# Fitting a minibinder to a DUF488 family protein

The surface in question, on a DUF488 family protein from Bacillota, consists of two loops and one face of a helix. It is rich in arginine, with leucine, tryptophan and histidine in between.

Target sequence: MDLRIGRVYRDEPAPPGAYRVLVDRLWPRGIRKEDAPWDAWWKDLTPSDALRRWYHQDPEGRWDGFRRRYREELDALGDEVTAPALAACRRYGTVVLLTAARNPDRSHVPVLRQWLIERLGEAAGA

The starting binder, a helical protein of 88 residues: MSEKEELRKEVLELIKELRKEFGSSNPYIESILNIAEKIANSKFVSEKILEDILMVLRYLKEDPGNYFEILDQVLDIAEEFEKEKAKQ

Modelled complex:
Amino acid sequence: MDLRIGRVYRDEPAPPGAYRVLVDRLWPRGIRKEDAPWDAWWKDLTPSDALRRWYHQDPEGRWDGFRRRYREELDALGDEVTAPALAACRRYGTVVLLTAARNPDRSHVPVLRQWLIERLGEAAGA
Amino acid sequence: MSEKEELRKEVLELIKELRKEFGSSNPYIESILNIAEKIANSKFVSEKILEDILMVLRYLKEDPGNYFEILDQVLDIAEEFEKEKAKQ
Repeated sequence: MDLRIGRVYRDEPAPPGAYRVLVDRLWPRGIRKEDAPWDAWWKDLTPSDALRRWYHQDPEGRWDGFRRRYREELDALGDEVTAPALAACRRYGTVVLLTAARNPDRSHVPVLRQWLIERLGEAAGA
Repeated sequence: MSEKEELRKEVLELIKELRKEFGSSNPYIESILNIAEKIANSKFVSEKILEDILMVLRYLKEDPGNYFEILDQVLDIAEEFEKEKAKQ
């Protein structure tokens, strides 16, 4: 299973058959619904407004805390929220997590990616 | 008034409203509004850029707590604007 991170505005082709998902809270500017380069929008898997506000008060000092707290938020989500995302990951084999963030490696997306990998490994082991 | 000038007017009015409501409370919101205003006042701005600005300013009005994601999008708009301006 292959989970990739990509930027919405970059012109990199996805592998054939890949499932592309937007993992931002806000719809990216300049993209019309009919032109969206993704198959789904996992808005409910993004960090809460409260967590984002807390982090941005001191990003240099709160980066580690942000990652830990975001992981805790993901762990607390109910199956009704998480099950469709996990099912898509099992079905497609390759999933591309898309973000408009200017630096995806310094965003919430790597945390979400790792959480998905662990949840898919748990399901496979059970 | 042309569609472009109607969009520019709408963008500038929204900036004025947002600056009155939020502009002094957060330096990142102030930066968003200053960048947006500079672009909107340029004679080189396209309708597409004005539409993009309007969209992100409406996000700010709906929930100013999203200002970091909005700032990222505004900075991308500014880069796109500079590329379009350079071609003129």

All structures and outcomes here are computed, and none comes from an assay. Mutations are always in the binder, and each mutant is built on and compared with the current lead, the best design so far.

## 1. Y67A/D76G

Against the starting design, Y67A/D76G computes as positive for binding and becomes the current lead. The start has no reliable placement on the target. Now, on helix 4, A67 makes no lasting contact and G76 grazes target R29 and R102. Glycine may make room for those arginines, though either mutation could be responsible.

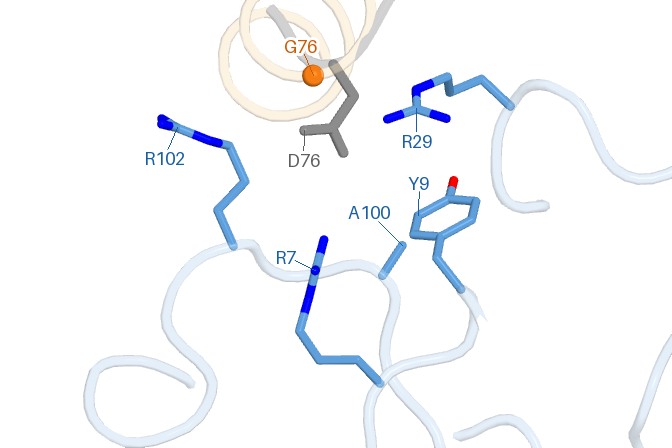
D76G near target R29, A100 and R102, with the old side chain gray, the new residue orange and the target blue. Throughout, dashed lines are the polar contacts of just the one model drawn; only those that persist from model to model count as bonds in the text.

## 2. D52N/E80R

The predicted interaction of D52N/E80R loses much strength against the current lead. Binder D52, on helix 3, brushes target R29 and G30, while E80, on helix 4, forms a salt bridge with R29. The mutant finds no convincing pose, plausibly because an arginine now faces an arginine.

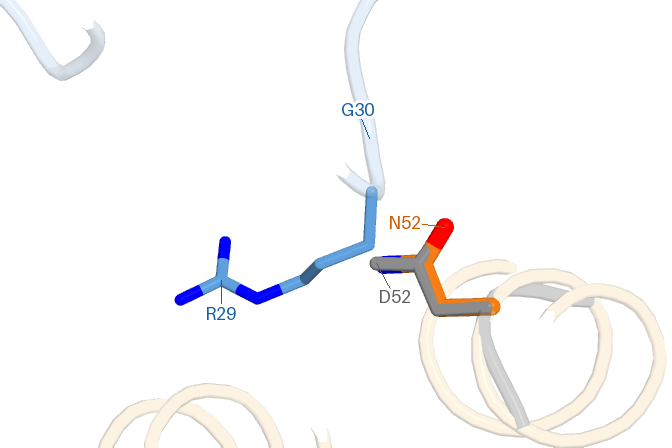
D52N, superimposed on the lead's pose, beside target R29 and G30.

## 3. Y28S/Y59W

After Y28S/Y59W, predicted affinity is far lower. Binder Y28, on helix 2, rests against target H56; binder Y59, on helix 3, lies on target L26 and hydrogen-bonds to the W27 backbone. Serine offers little packing surface and tryptophan lacks the hydroxyl, so either could explain why docking becomes uncertain.

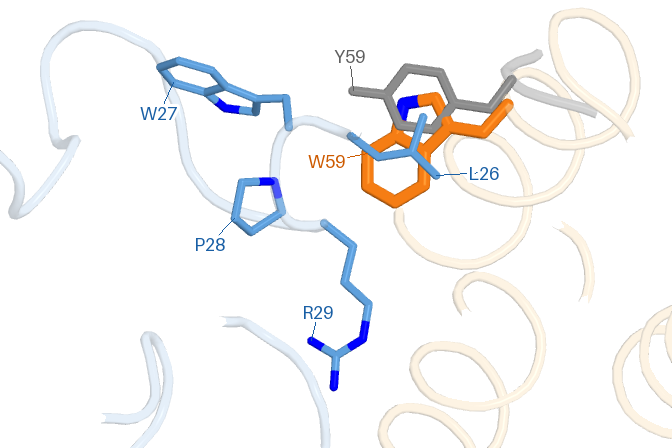
Y59W beside target L26, W27, P28 and R29.

## 4. D52F/N66L/E79G

The binder receives D52F/N66L/E79G, and modelled binding declines steeply, leaving no dependable pose. In the lead, loop residue N66 contacts target L26 and hydrogen-bonds to target R52, while binder E79 pairs with target R102. Leucine and glycine cannot supply those polar interactions, and phenylalanine removes an acid near target R29.

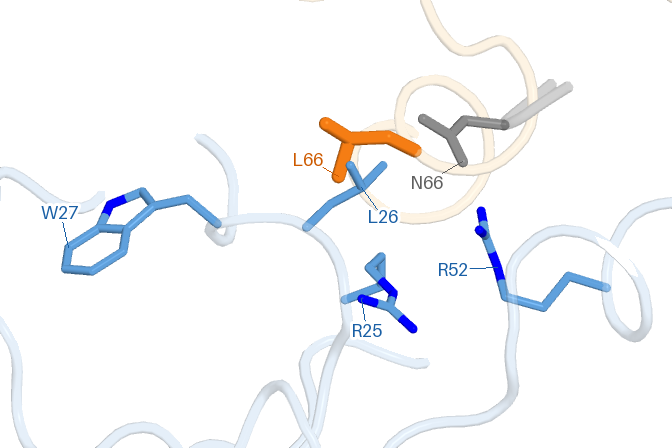
N66L, overlaid on the lead's pose, near target L26, W27 and R52.

## 5. M55L/E79V

Relative to the current lead, M55L/E79V computes as strongly negative for binding. Binder M55, on helix 3, had leaned on target W27, and E79 had bridged to target R102. The loss of a settled pose may reflect the missing charge, leucine's branched shape, or both.

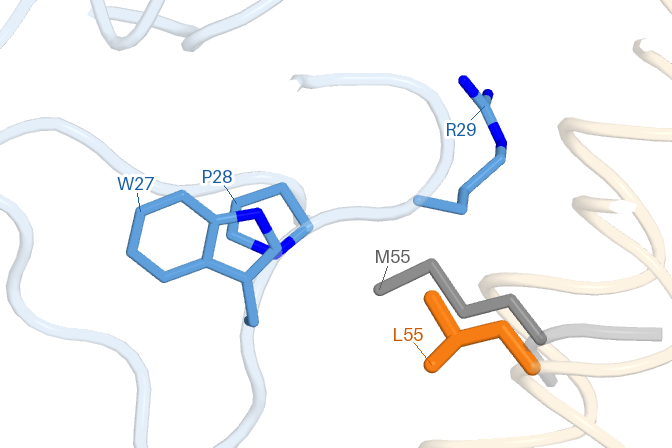
M55L beside target W27, P28 and R29.

## 6. Y28F/E69D/D72N

The modelled interaction of Y28F/E69D/D72N is far weaker than the current lead's. On helix 4, E69 normally forms a salt bridge with target R52, and D72 lies against target R102, hydrogen-bonding to its backbone. Shortening one acid, neutralizing the other and removing a hydroxyl near target H56 look conservative, yet together they leave the placement unresolved.

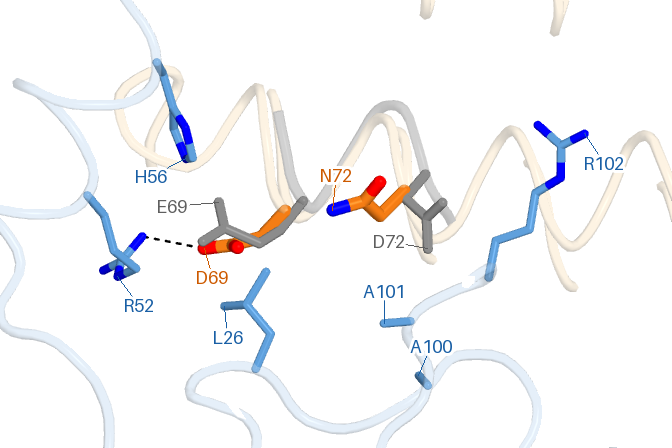
E69D and D72N near target R52, H56 and R102.

## 7. F68Q/L75F/E80D

With F68Q/L75F/E80D, expected affinity is lower. These helix 4 positions had supplied packing against target H56, packing against target R102 and a salt bridge to target R29, respectively. Losing the ring at 68 may matter, but without a trustworthy pose the cause stays open.

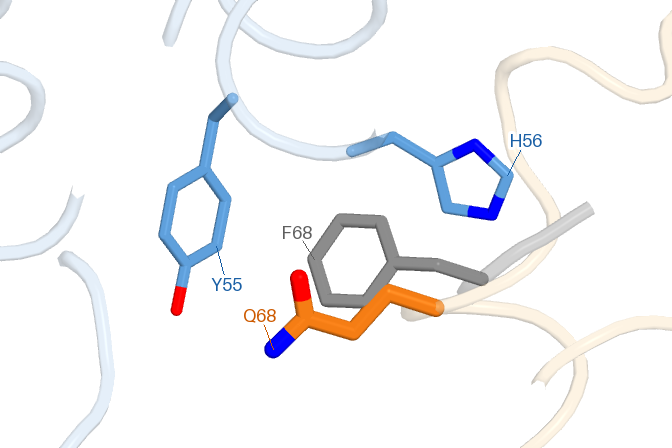
F68Q beside target Y55 and H56.

## 8. Y59D/F68Y

The change is Y59D/F68Y, and the prediction is a large decline in binding, with no clear docking. Aspartate is probably too short and polar to replace binder Y59 against target L26 and W27. Binder position 68, which had contacted target H56, stays aromatic.

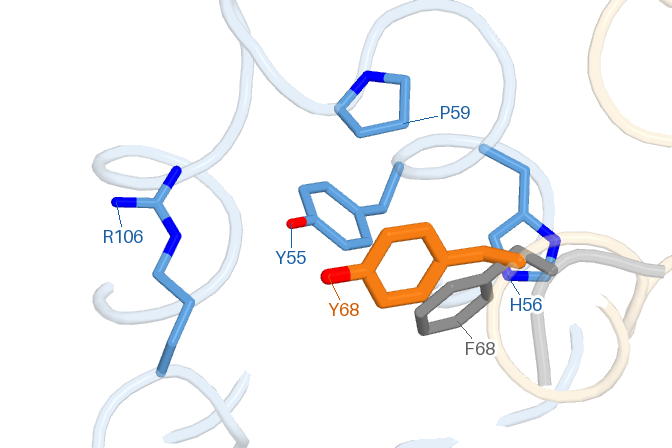
F68Y near target Y55, H56 and P59.

## 9. Y59I/G76K/E80N

Computed against the current lead, Y59I/G76K/E80N is very unfavorable for binding. Isoleucine cannot make tyrosine's hydrogen bond to target W27, and asparagine cannot form the salt bridge to target R29. Lysine adds bulk and positive charge near target R29 and R102. Any of these could account for the ill-defined pose.

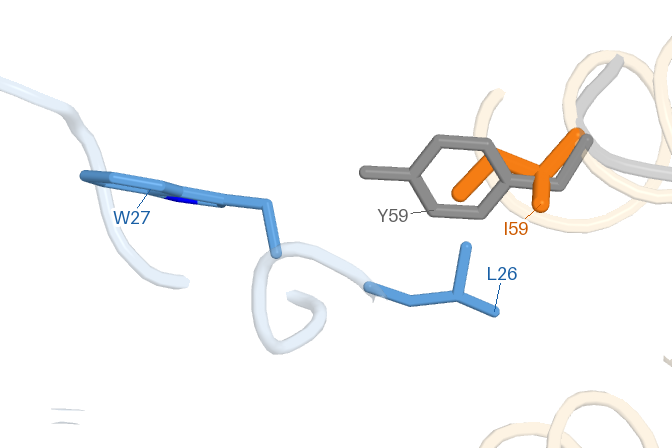
Y59I, placed on the lead's pose, beside target L26 and W27.

## 10. G65Q/Q73Y

The interaction of G65Q/Q73Y is predicted to weaken greatly. In the lead, loop residue G65 skims target R52, R53 and H56, while Q73, on helix 4, meets target R29 and hydrogen-bonds to its backbone. Both replacements are larger, so crowding might be why the mutant has no reliable placement.

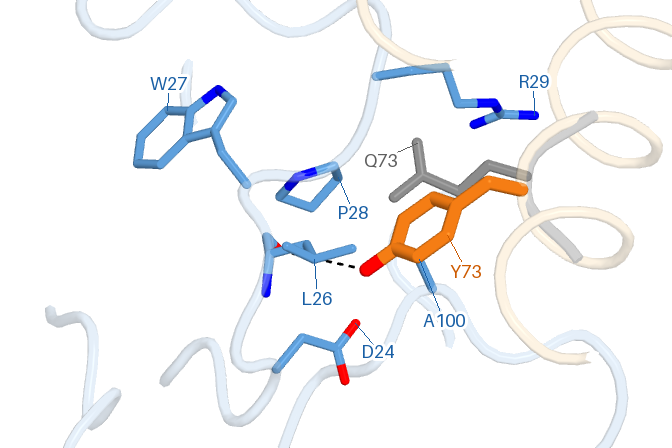
Q73Y among target L26, W27, P28 and R29.

## 11. Y28S/Q73A/E79Q

After Y28S/Q73A/E79Q, computed affinity is much lower and the pose is doubtful. The binder gives up a ring against target H56, a hydrogen bond to target R29 and a charge opposite target R102. Thinning all three parts of the site at once may be too much.

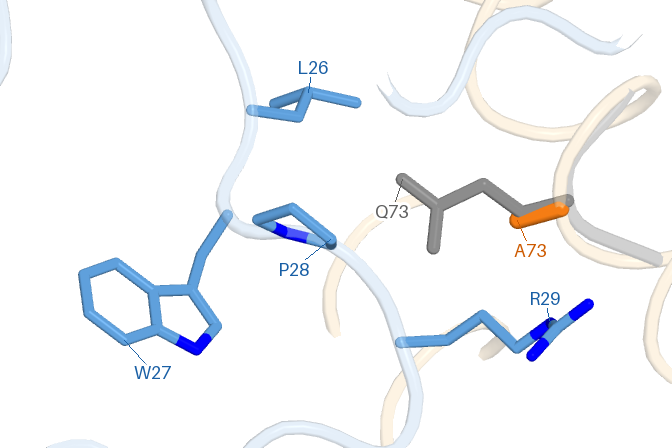
Q73A, superimposed on the lead's pose, near target L26 and R29.

## 12. D52S/F68R/D72E

Introducing D52S/F68R/D72E brings a sharp decline in predicted binding, with no credible pose. Arginine replaces the ring against target H56, probably a poor match for this basic surface. The binder also loses an acid near target R29 and lengthens the one fitted against target R102.

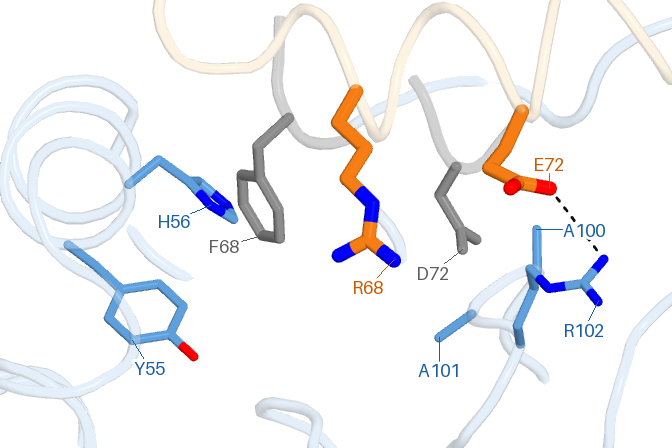
D72E and F68R near target Y55, H56 and R102.

## 13. G65A/E69A

Compared with the current lead, G65A/E69A computes as negative for binding. A methyl group appears where the binder's loop passes close to the target helix, and the salt bridge to target R52 is removed. The lost charge seems the likelier reason for the uncertain docking.

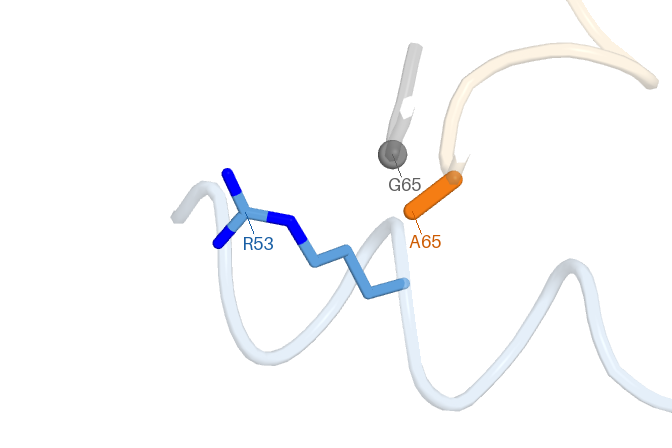
G65A beside target R53.

## 14. M55Q/F68Y

The modelled interaction of M55Q/F68Y gains greatly in strength, and this mutant becomes the current lead. Binder Q55 trades methionine's contact with target W27 for packing against R29 and a hydrogen bond to the G30 backbone. Binder Y68 keeps target H56 and also reaches P59, while binder D52 gains a salt bridge to target R29.

An amide plausibly suits the exposed loop backbone, but neither mutation is tested alone. The result does suggest that Y59D was the problem in mutant 8.

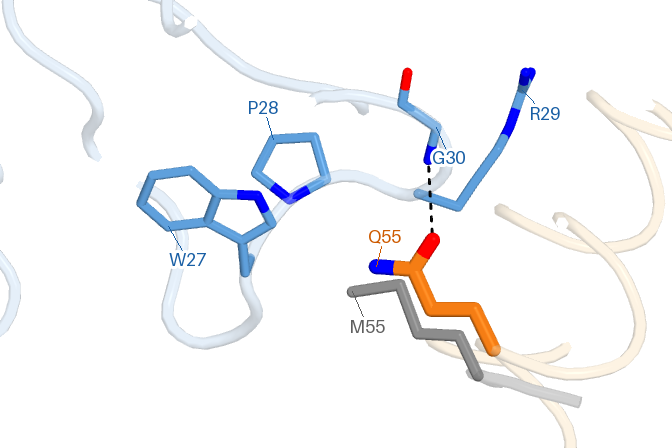
M55Q beside target W27, P28, R29 and G30.

## 15. G65A/Q73M

After G65A/Q73M, predicted affinity is about the same, and the pair is not kept. Binder A65 now rests on target R53. Binder M73 exchanges glutamine's contacts with target R29 for hydrophobic packing against L26, possibly an even trade. Tolerance of alanine at 65 points again to E69A in mutant 13.

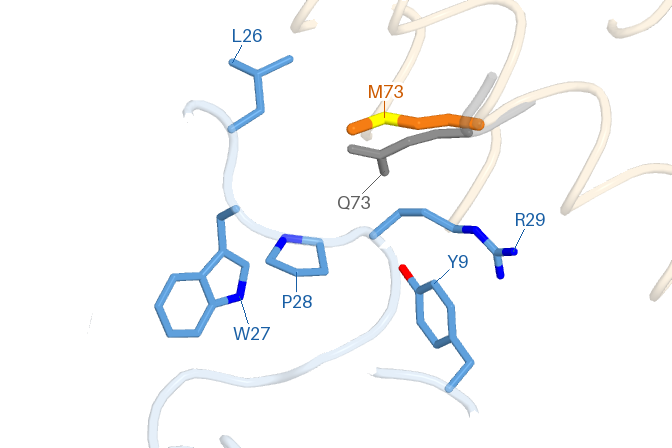
Q73M near target L26, W27 and R29.

## 16. D52N/E69K/Q73E

The binder takes D52N/E69K/Q73E, and computed binding falls steeply, with no secure pose. The first two mutations remove salt bridges to target R29 and R52, and lysine probably repels the latter. Glutamate at 73, unlike glutamine, cannot donate a side-chain hydrogen bond to the target backbone.

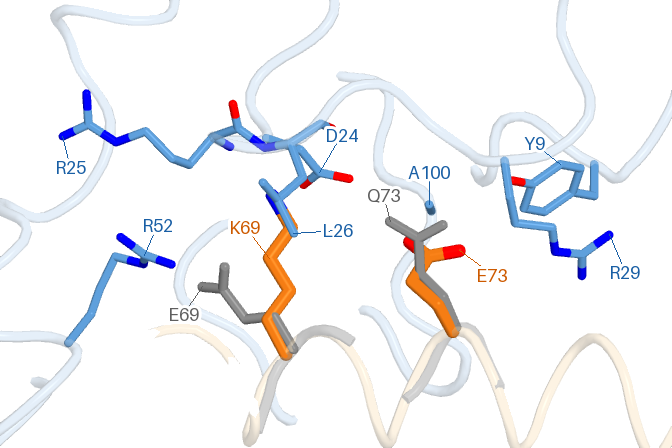
E69K and Q73E, overlaid on the lead's pose, near target L26, R29 and R52.

## 17. V56A/G65S/E69W

Set against the current lead, V56A/G65S/E69W computes as strongly negative for binding. Binder S65 contacts target R53 and makes a backbone hydrogen bond with H56. Binder W69 spreads over target R52, Y55 and F66, but the salt bridge is gone. On helix 3, A56 loses valine's contact with target R29, and binder D52 and Q55 stop packing there too. The new contacts apparently cannot repay the looser hold on both arginines.

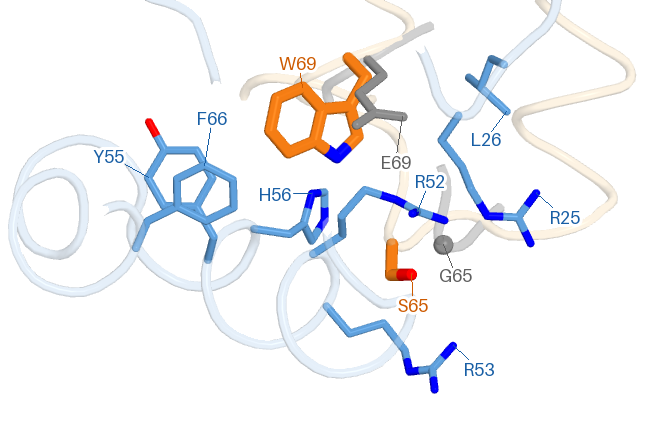
E69W and G65S among target R52, R53, Y55, H56 and F66.

## 18. F22L/Q73M/E80D

The predicted interaction of F22L/Q73M/E80D gains strength over the current lead, and all three mutations are kept. Binder M73 again swaps target R29 for L26, D80 preserves the salt bridge to target R29, and the binder's G76 backbone gains a hydrogen bond to that arginine. Position 22, on helix 1, makes no persistent target contact before or after.

Q73M left the prediction level when paired with G65A, so the shorter acid or an indirect effect of L22 may contribute here.

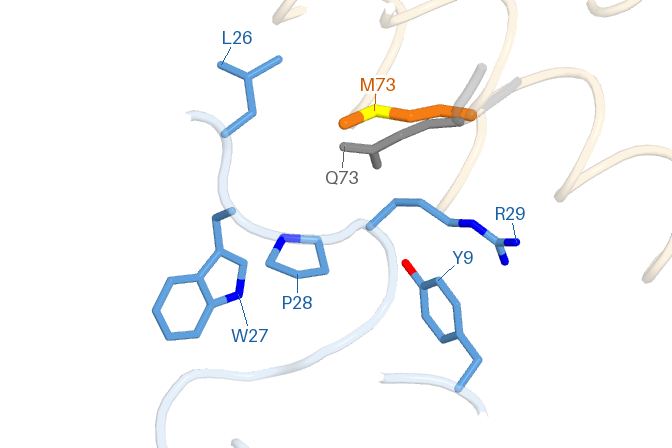
Q73M with target Y9, L26, W27, P28 and R29.

## The final design and what the target wants

The best design is mutant 18, carrying F22L/M55Q/Y67A/F68Y/Q73M/D76G/E80D. It is predicted to bind far better than the start, with a confidently modelled interface.

Final sequence: MSEKEELRKEVLELIKELRKELGSSNPYIESILNIAEKIANSKFVSEKILEDILQVLRYLKEDPGNAYEILDMVLGIAEDFEKEKAKQ

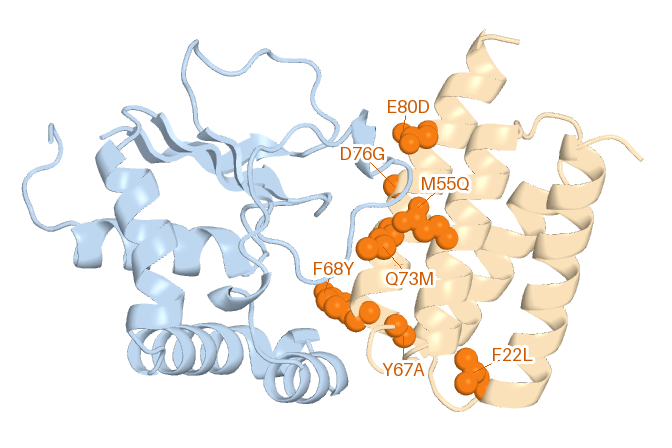
The final complex, with the target pale blue, the binder pale orange and side chains that differ from the start as orange spheres.

The predictions favor acids opposite the target's arginines: binder D52 and D80 for R29, E69 for R52, D63 for R53, and D72 and E79 for R102. Target R29 is also cradled by binder Q55, V56 and I77 and hydrogen-bonded by the backbone of G76, where a minimal residue seems to suit.

Uncharged side chains complete the fit. The models favor tyrosine at binder 59, covering target L26 and bonding to the W27 backbone, and amides at binder 55 and 66, bonding to target G30 and R52. Binder M73 and L75 provide nonpolar packing against target L26 and R102, respectively, while the rings of binder Y28 and Y68 meet the target helix around P59.

The predictions argue against neutralizing or reversing the acids, adding positive charge to this face, replacing binder Y59, or trading a salt bridge for bulk. Because every mutant combines several mutations, these preferences are firmer as a pattern than at any single position.